# A nanobody against a Pseudomonas protein-glutamate methylesterase

The starting design is a nanobody (VHH) that sits on a largely helical patch of a protein-glutamate methylesterase from Pseudomonas.

Target sequence: MVVIGTSSGGLVALREMFGAMPEDFNAPIAITMHIGDRSLLPELLSTASPFPARFAKEGDLLIPGAVLIAPPGSHLLIGNGVVHLGHGAKENYCRPAIDPMFRSAAFSYRERAIAVLLTGELDDGTVGAQAVKSCGGVVVVQDPAEAESPSMPRSALDFFQVDHCLKLRAISPQLSELIRTSSERPNKNVS

Starting design: QVQLQESGGGLVQAGGSLRLSCAASGTGVIIEYGGWYRQAPGKERELVAGINYGGRTQYADSVKSRFTISRDNAKNTVYLQMNSLKPEDTAVYYCAAIIYGGTLGEYWGQGTQVTVSS

Numbering is sequential along each chain and follows no antibody scheme. Target residues are labelled as such, and all others belong to the nanobody. All structures and effects on binding described here are computed predictions, not laboratory measurements.

Target Leu40 lies among Ala96, Ile98 and Glu106 of CDR3 and the framework residues Tyr37 and Trp108. From CDR1, Tyr33 rests on target Glu43 and Thr47, while Glu32 forms a salt bridge with target Arg15. Asn52 of CDR2 hydrogen bonds to the backbone of target Thr47, and Leu104 of CDR3 reaches target Val12.

Each variant is made from the best design so far, the incumbent, and compared with it.

## The CDR loops on the target helices

Changing tyrosine 33 to histidine and alanine 97 to leucine is predicted to weaken binding. Histidine offers a smaller, more polar ring where tyrosine lies against target Glu43 and Thr47, and leucine adds bulk at a CDR3 position that only grazes target Leu40. Either could be responsible, but the variant has no reliable placement from which to read new contacts. The starting design remains the incumbent.

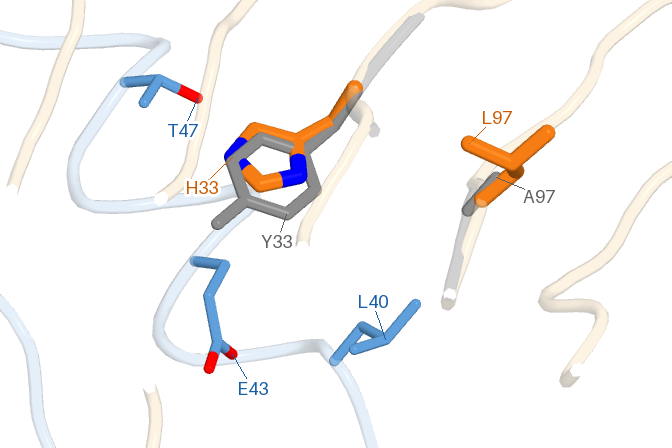
Tyrosine 33 to histidine and alanine 97 to leucine, overlaid on the earlier pose, with old side chains gray, new ones orange, and target Leu40, Glu43 and Thr47 blue. In every panel, a dashed line is a polar contact in that particular model; a bond that most other predictions lack is treated as absent in the text.

A variant with arginine 56 to lysine and isoleucine 98 to valine ranks better. In CDR2, Arg56 only brushes the target, whereas Lys56 hydrogen bonds to the backbone of target Ser46 and Ser49 and leans on target Thr47. A helix end exposes carbonyl oxygens, which plausibly suit lysine's compact amino group. The smaller Val98 keeps contact with target Leu40 but gives up target Leu44, and Trp108 gains a hydrogen bond to the backbone of target Arg38. The two substitutions cannot be credited separately, and both carry forward.

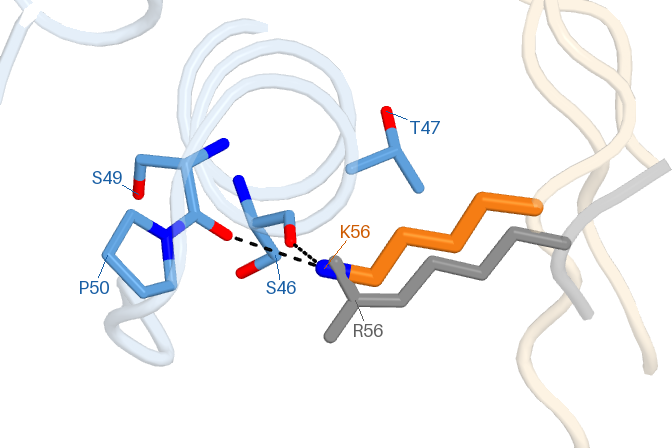
Arginine 56 to lysine, beside target Ser46, Thr47, Ser49 and Pro50.

Substituting glycine 28 to asparagine and leucine 104 to methionine is expected to enhance affinity. Position 28 in CDR1 makes no lasting target contact in either form. Met104 covers target Leu11 and Val12, as Leu104 does in the incumbent, and its flexible chain may fit this hydrophobic spot more comfortably. Elsewhere, Gln58 meets target Thr47 and Glu106 gains a hydrogen bond to target Ser39, while Trp108 loses its backbone bond. These contacts do not clearly explain the gain. Both substitutions are kept.

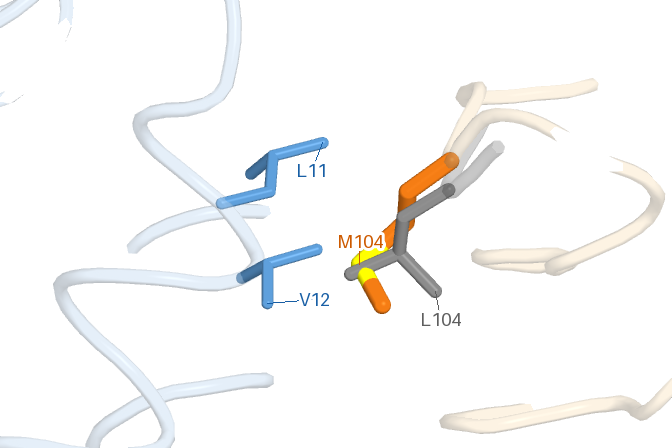
Leucine 104 to methionine, beside target Leu11 and Val12.

## Around target Leu40 and Thr47

Tyrosine 33 to leucine, together with glutamine 58 to threonine, gives a large predicted loss. Both original residues touch target Thr47, and Tyr33 also covers target Glu43. Leucine lacks the flat ring and threonine has less reach than glutamine, so this face of the helix may be left poorly covered. No dependable pose emerges, and the incumbent stands.

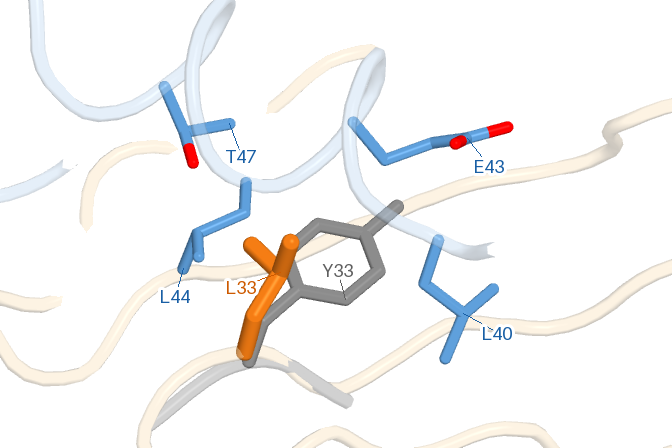
Tyrosine 33 to leucine, overlaid on the earlier pose near target Leu40, Glu43, Leu44 and Thr47.

With glutamate 32 to tyrosine and valine 98 to threonine, the design ranks far worse. Neutral tyrosine cannot reproduce the salt bridge to target Arg15. Threonine has nearly valine's shape but would bring a hydroxyl to the nonpolar side chain of target Leu40. Both costs are inferred, since the variant's placement is uncertain, and neither substitution is kept.

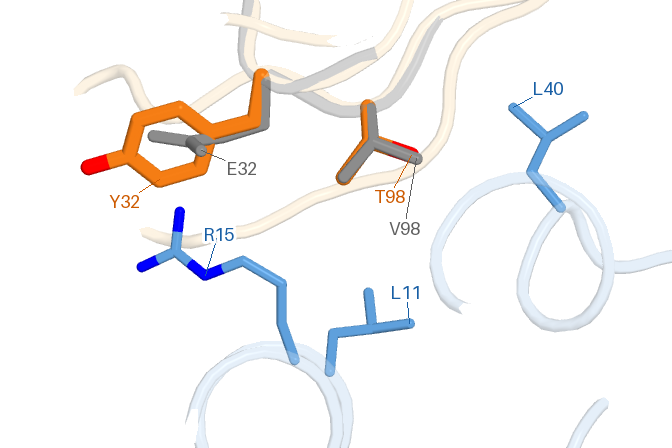
Glutamate 32 to tyrosine and valine 98 to threonine, overlaid on the earlier pose near target Leu11, Arg15 and Leu40.

Pairing tyrosine 33 to lysine with glutamate 106 to aspartate is predicted to diminish binding sharply. Glu106 lies against target Leu11, Ser39 and Leu40, hydrogen bonding to that serine and to the backbone of target Leu40. Aspartate keeps the charge but is one carbon shorter, so it may not reach these partners. Lysine also removes the ring that rests on target Glu43 and Thr47. The variant has no trustworthy pose and is dropped.

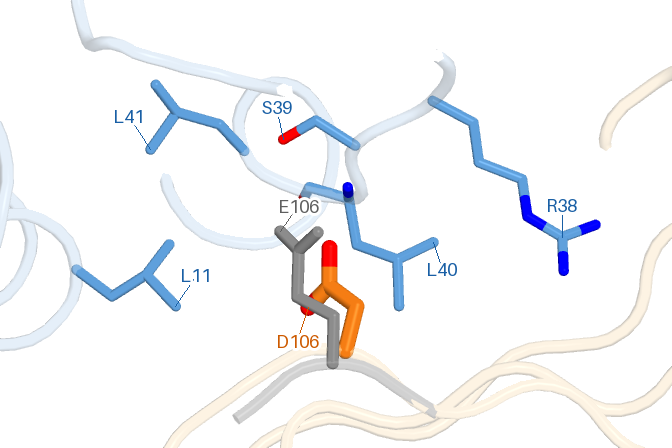
Glutamate 106 to aspartate, overlaid on the earlier pose near target Leu11, Ser39 and Leu40.

Valine 98 to threonine, now with tyrosine 107 to histidine, is expected to reduce affinity greatly. Val98 presses on target Leu40, while Tyr107 in CDR3 only skims it. Both variants containing Thr98 lack a reliable pose, which suggests that polarity is unwelcome there, although neither tests it alone. The incumbent is unchanged.

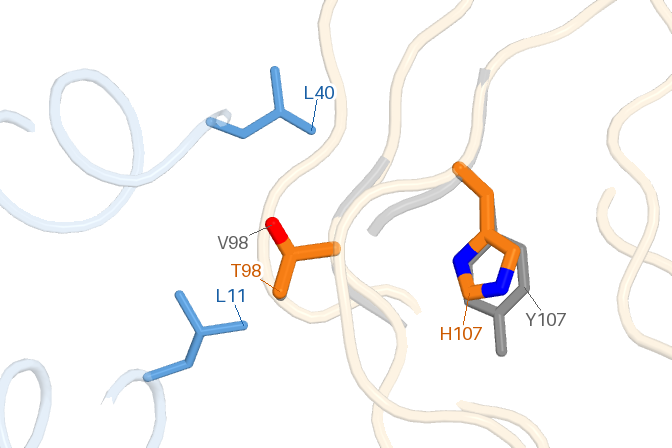
Valine 98 to threonine and tyrosine 107 to histidine, overlaid on the earlier pose near target Leu11 and Leu40.

The combination of asparagine 52 to aspartate and valine 98 to isoleucine ranks far worse. It cannot be placed with confidence and is discarded. Isoleucine contacts target Leu40 and Leu44 in the starting design, so suspicion leans toward Asp52, without proof. Asparagine's amide can donate a hydrogen bond to the backbone of target Thr47, whereas a charged aspartate side chain cannot and may be repelled by carbonyl oxygens.

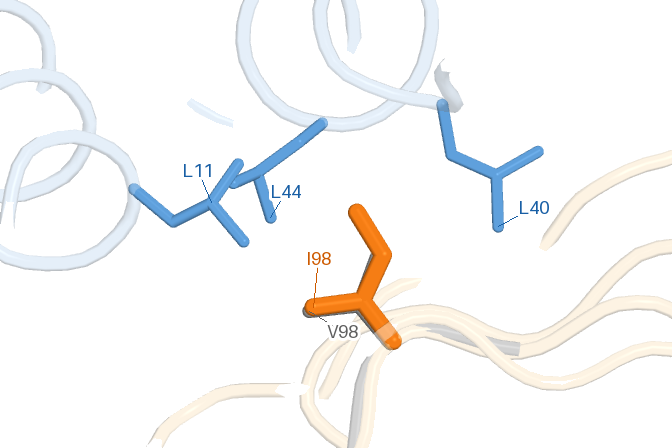
Valine 98 to isoleucine, overlaid on the earlier pose near target Leu11, Leu40 and Leu44.

Changing lysine 56 to tyrosine and alanine 96 to tyrosine is predicted to weaken binding severely. The first removes the amino group bonded to the backbone of target Ser49. The second puts a large ring where only a methyl group meets target Leu40, probably crowding it. No firm pose is available to check either idea, and the incumbent stays.

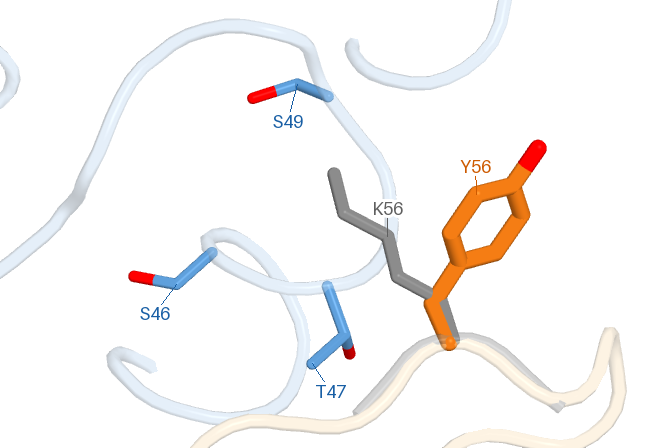
Lysine 56 to tyrosine, overlaid on the earlier pose near target Ser46, Thr47 and Ser49.

Lysine 56 to threonine with valine 98 to glutamine brings a steep predicted loss. Threonine is probably too short to reach the backbone of target Ser49 as lysine does, and glutamine would replace a hydrophobic contact on target Leu40 with a longer, polar group. The binding arrangement is unresolved, and the pair is set aside.

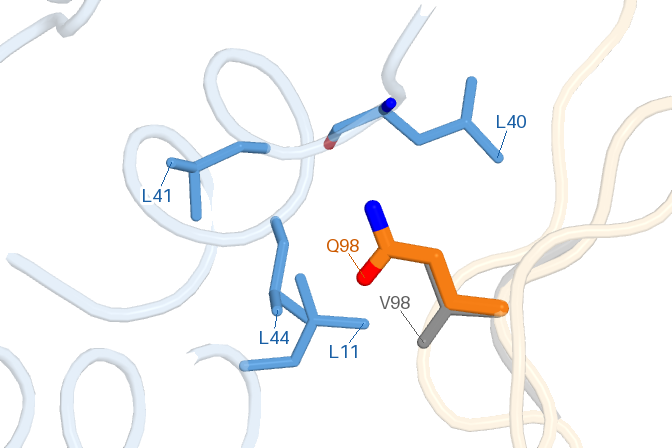
Valine 98 to glutamine, overlaid on the earlier pose near target Leu11, Leu40, Leu41 and Leu44.

A variant carrying alanine 96 to aspartate and tyrosine 107 to threonine ranks far worse. Ala96 sits against target Leu40, where burying a carboxylate would likely be costly because it must shed its water. Tyr107 hardly meets the target, though its ring might support the CDR3 loop. The variant finds no convincing pose, and the incumbent holds.

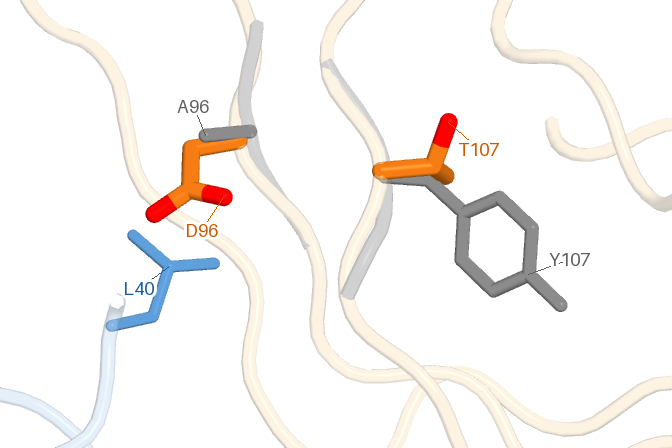
Alanine 96 to aspartate and tyrosine 107 to threonine, overlaid on the earlier pose near target Leu40.

## The helix face at target Glu43 and its surroundings

Substituting tyrosine 33 to alanine and tyrosine 107 to phenylalanine is expected to reduce affinity markedly. Alanine removes the whole ring from target Glu43 and Thr47, while phenylalanine removes just a hydroxyl from a marginal contact residue. Position 33 is therefore the likelier cause, though the pairing and an uncertain pose leave this open. Neither is retained.

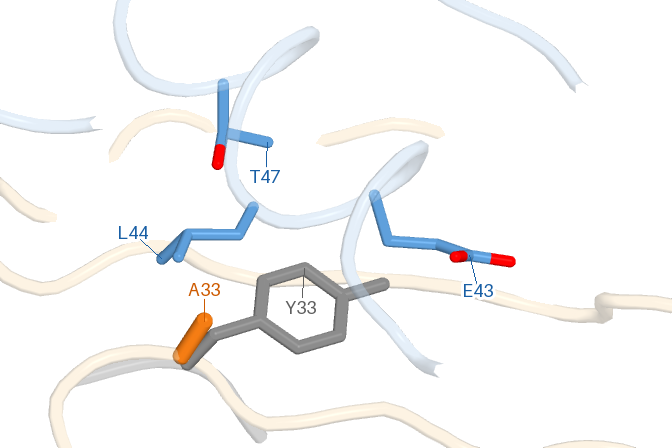
Tyrosine 33 to alanine, overlaid on the earlier pose near target Glu43, Leu44 and Thr47.

Isoleucine 31 to valine, together with glutamine 58 to leucine, is predicted to boost binding greatly. Position 31 in CDR1 has no persistent target contact before or after. In CDR2, Gln58 touches only target Thr47, but Leu58 spreads across target Glu43, Ser46 and Thr47. Polar residues have carbon surfaces too, and leucine plausibly covers them without burying an amide. Lys56 and Trp108 regain hydrogen bonds to the backbone of target Ser46 and Arg38, respectively, while Glu106 loses its bond to target Ser39. The contacts point to Leu58, but Val31 may contribute indirectly. Both join the incumbent.

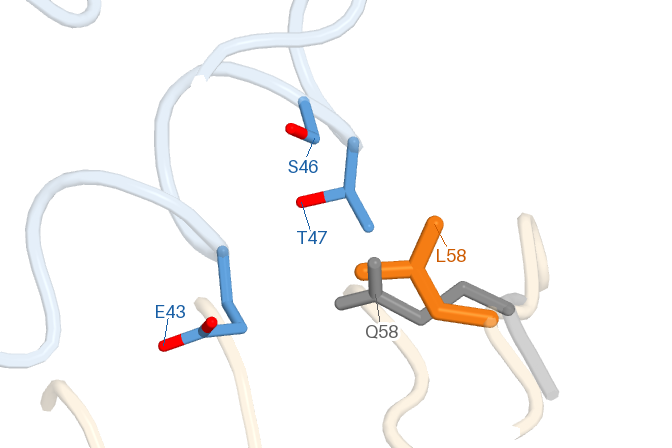
Glutamine 58 to leucine, beside target Glu43, Ser46 and Thr47.

With tyrosine 33 to glutamate and valine 98 to aspartate, the design ranks far worse. Glu33 would put a negative charge beside target Glu43. Asp98 would put another against target Leu40 and Leu44, both of which Val98 now contacts. Repulsion and charge burial are reasonable explanations, though no reliable pose shows them. The incumbent remains.

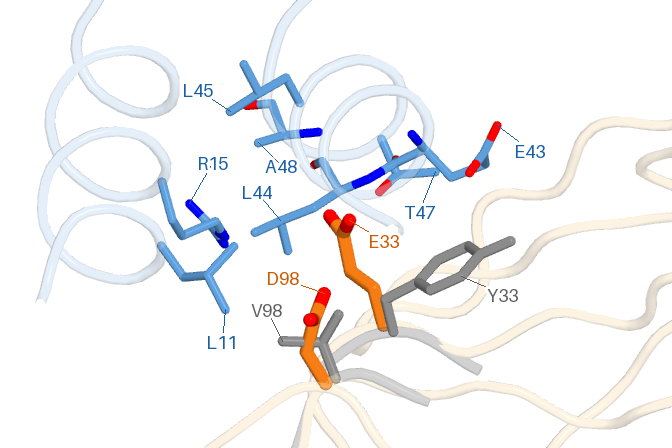
Tyrosine 33 to glutamate and valine 98 to aspartate, overlaid on the earlier pose near target Arg15, Glu43, Leu44 and Thr47.

Changing leucine 58 to asparagine and glutamate 106 to histidine produces a large predicted loss. Asparagine is close to leucine in size but offers little nonpolar surface to target Glu43, Ser46 and Thr47. Histidine may be unable to match glutamate's hydrogen bond to the backbone of target Leu40, near the start of a helix, where negative charge is generally favorable. The new contacts are uncertain, and the variant is not kept.

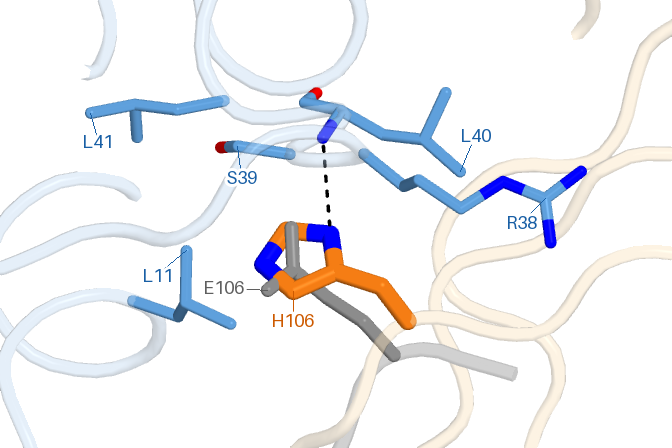
Glutamate 106 to histidine, beside target Leu11, Arg38, Ser39, Leu40 and Leu41.

Tyrosine 33 to glycine with threonine 103 to leucine is predicted to diminish binding strongly. Glycine leaves no side chain for target Glu43 and Thr47 and may loosen CDR1. Thr103 in CDR3 has only a glancing contact with target Glu148, which says little about what leucine does there. The variant has no settled pose, and the incumbent stands.

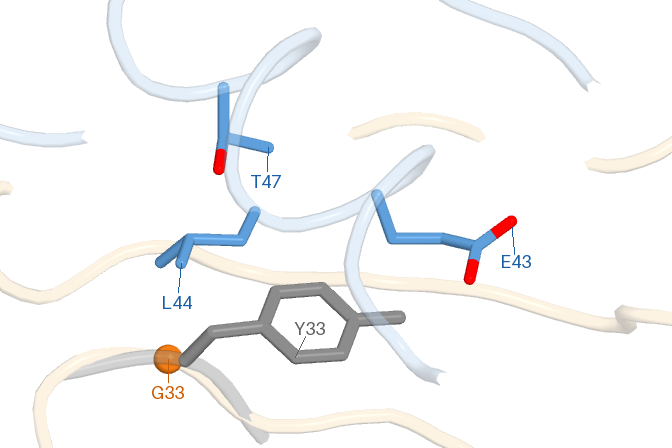
Tyrosine 33 to glycine, overlaid on the earlier pose near target Glu43, Leu44 and Thr47.

## The interface as a whole

The best design overall is: QVQLQESGGGLVQAGGSLRLSCAASGTNVIVEYGGWYRQAPGKERELVAGINYGGKTLYADSVKSRFTISRDNAKNTVYLQMNSLKPEDTAVYYCAAVIYGGTMGEYWGQGTQVTVSS

It carries Asn28, Val31, Lys56, Leu58, Val98 and Met104, ranks far better than the start, and has a confidently predicted interface.

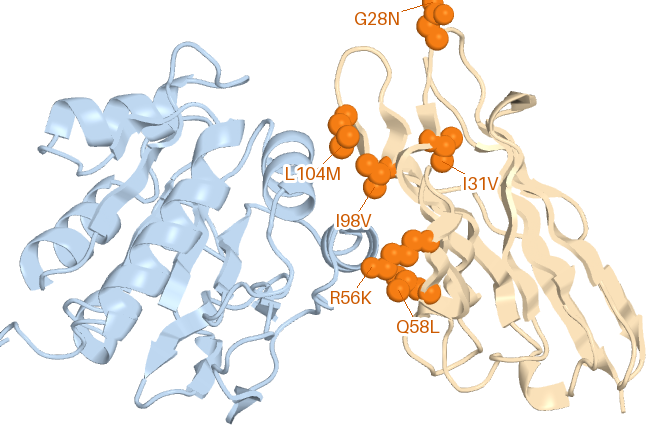
The final complex, with the target pale blue, the nanobody pale orange, and side chains that differ from the start as orange spheres.

The predictions favor a binder that encloses target Leu40 with a small residue at position 96, a compact hydrophobic one at 98, and the framework aromatics Tyr37 and Trp108, with Glu106 reaching its backbone. Along target Glu43, Ser46 and Thr47, they favor tyrosine at 33 and leucine at 58, with the hydrogen bond donors Asn52 and Lys56 meeting the backbone at the helix end. On the neighboring helix, the favored design offers hydrophobic Met104 to target Leu11 and Val12, and acidic Glu32 to target Arg15. Framework Arg45 remains near the like charge of target Arg38, a possible liability that no variant tests.

Because the substitutions come in pairs, the cautions are inferences. The predictions disfavor variants that replace Tyr33, put polar or charged groups at 98, add bulk or charge at 96, or give up the side chains that bond to the target backbone from positions 52, 56 and 106.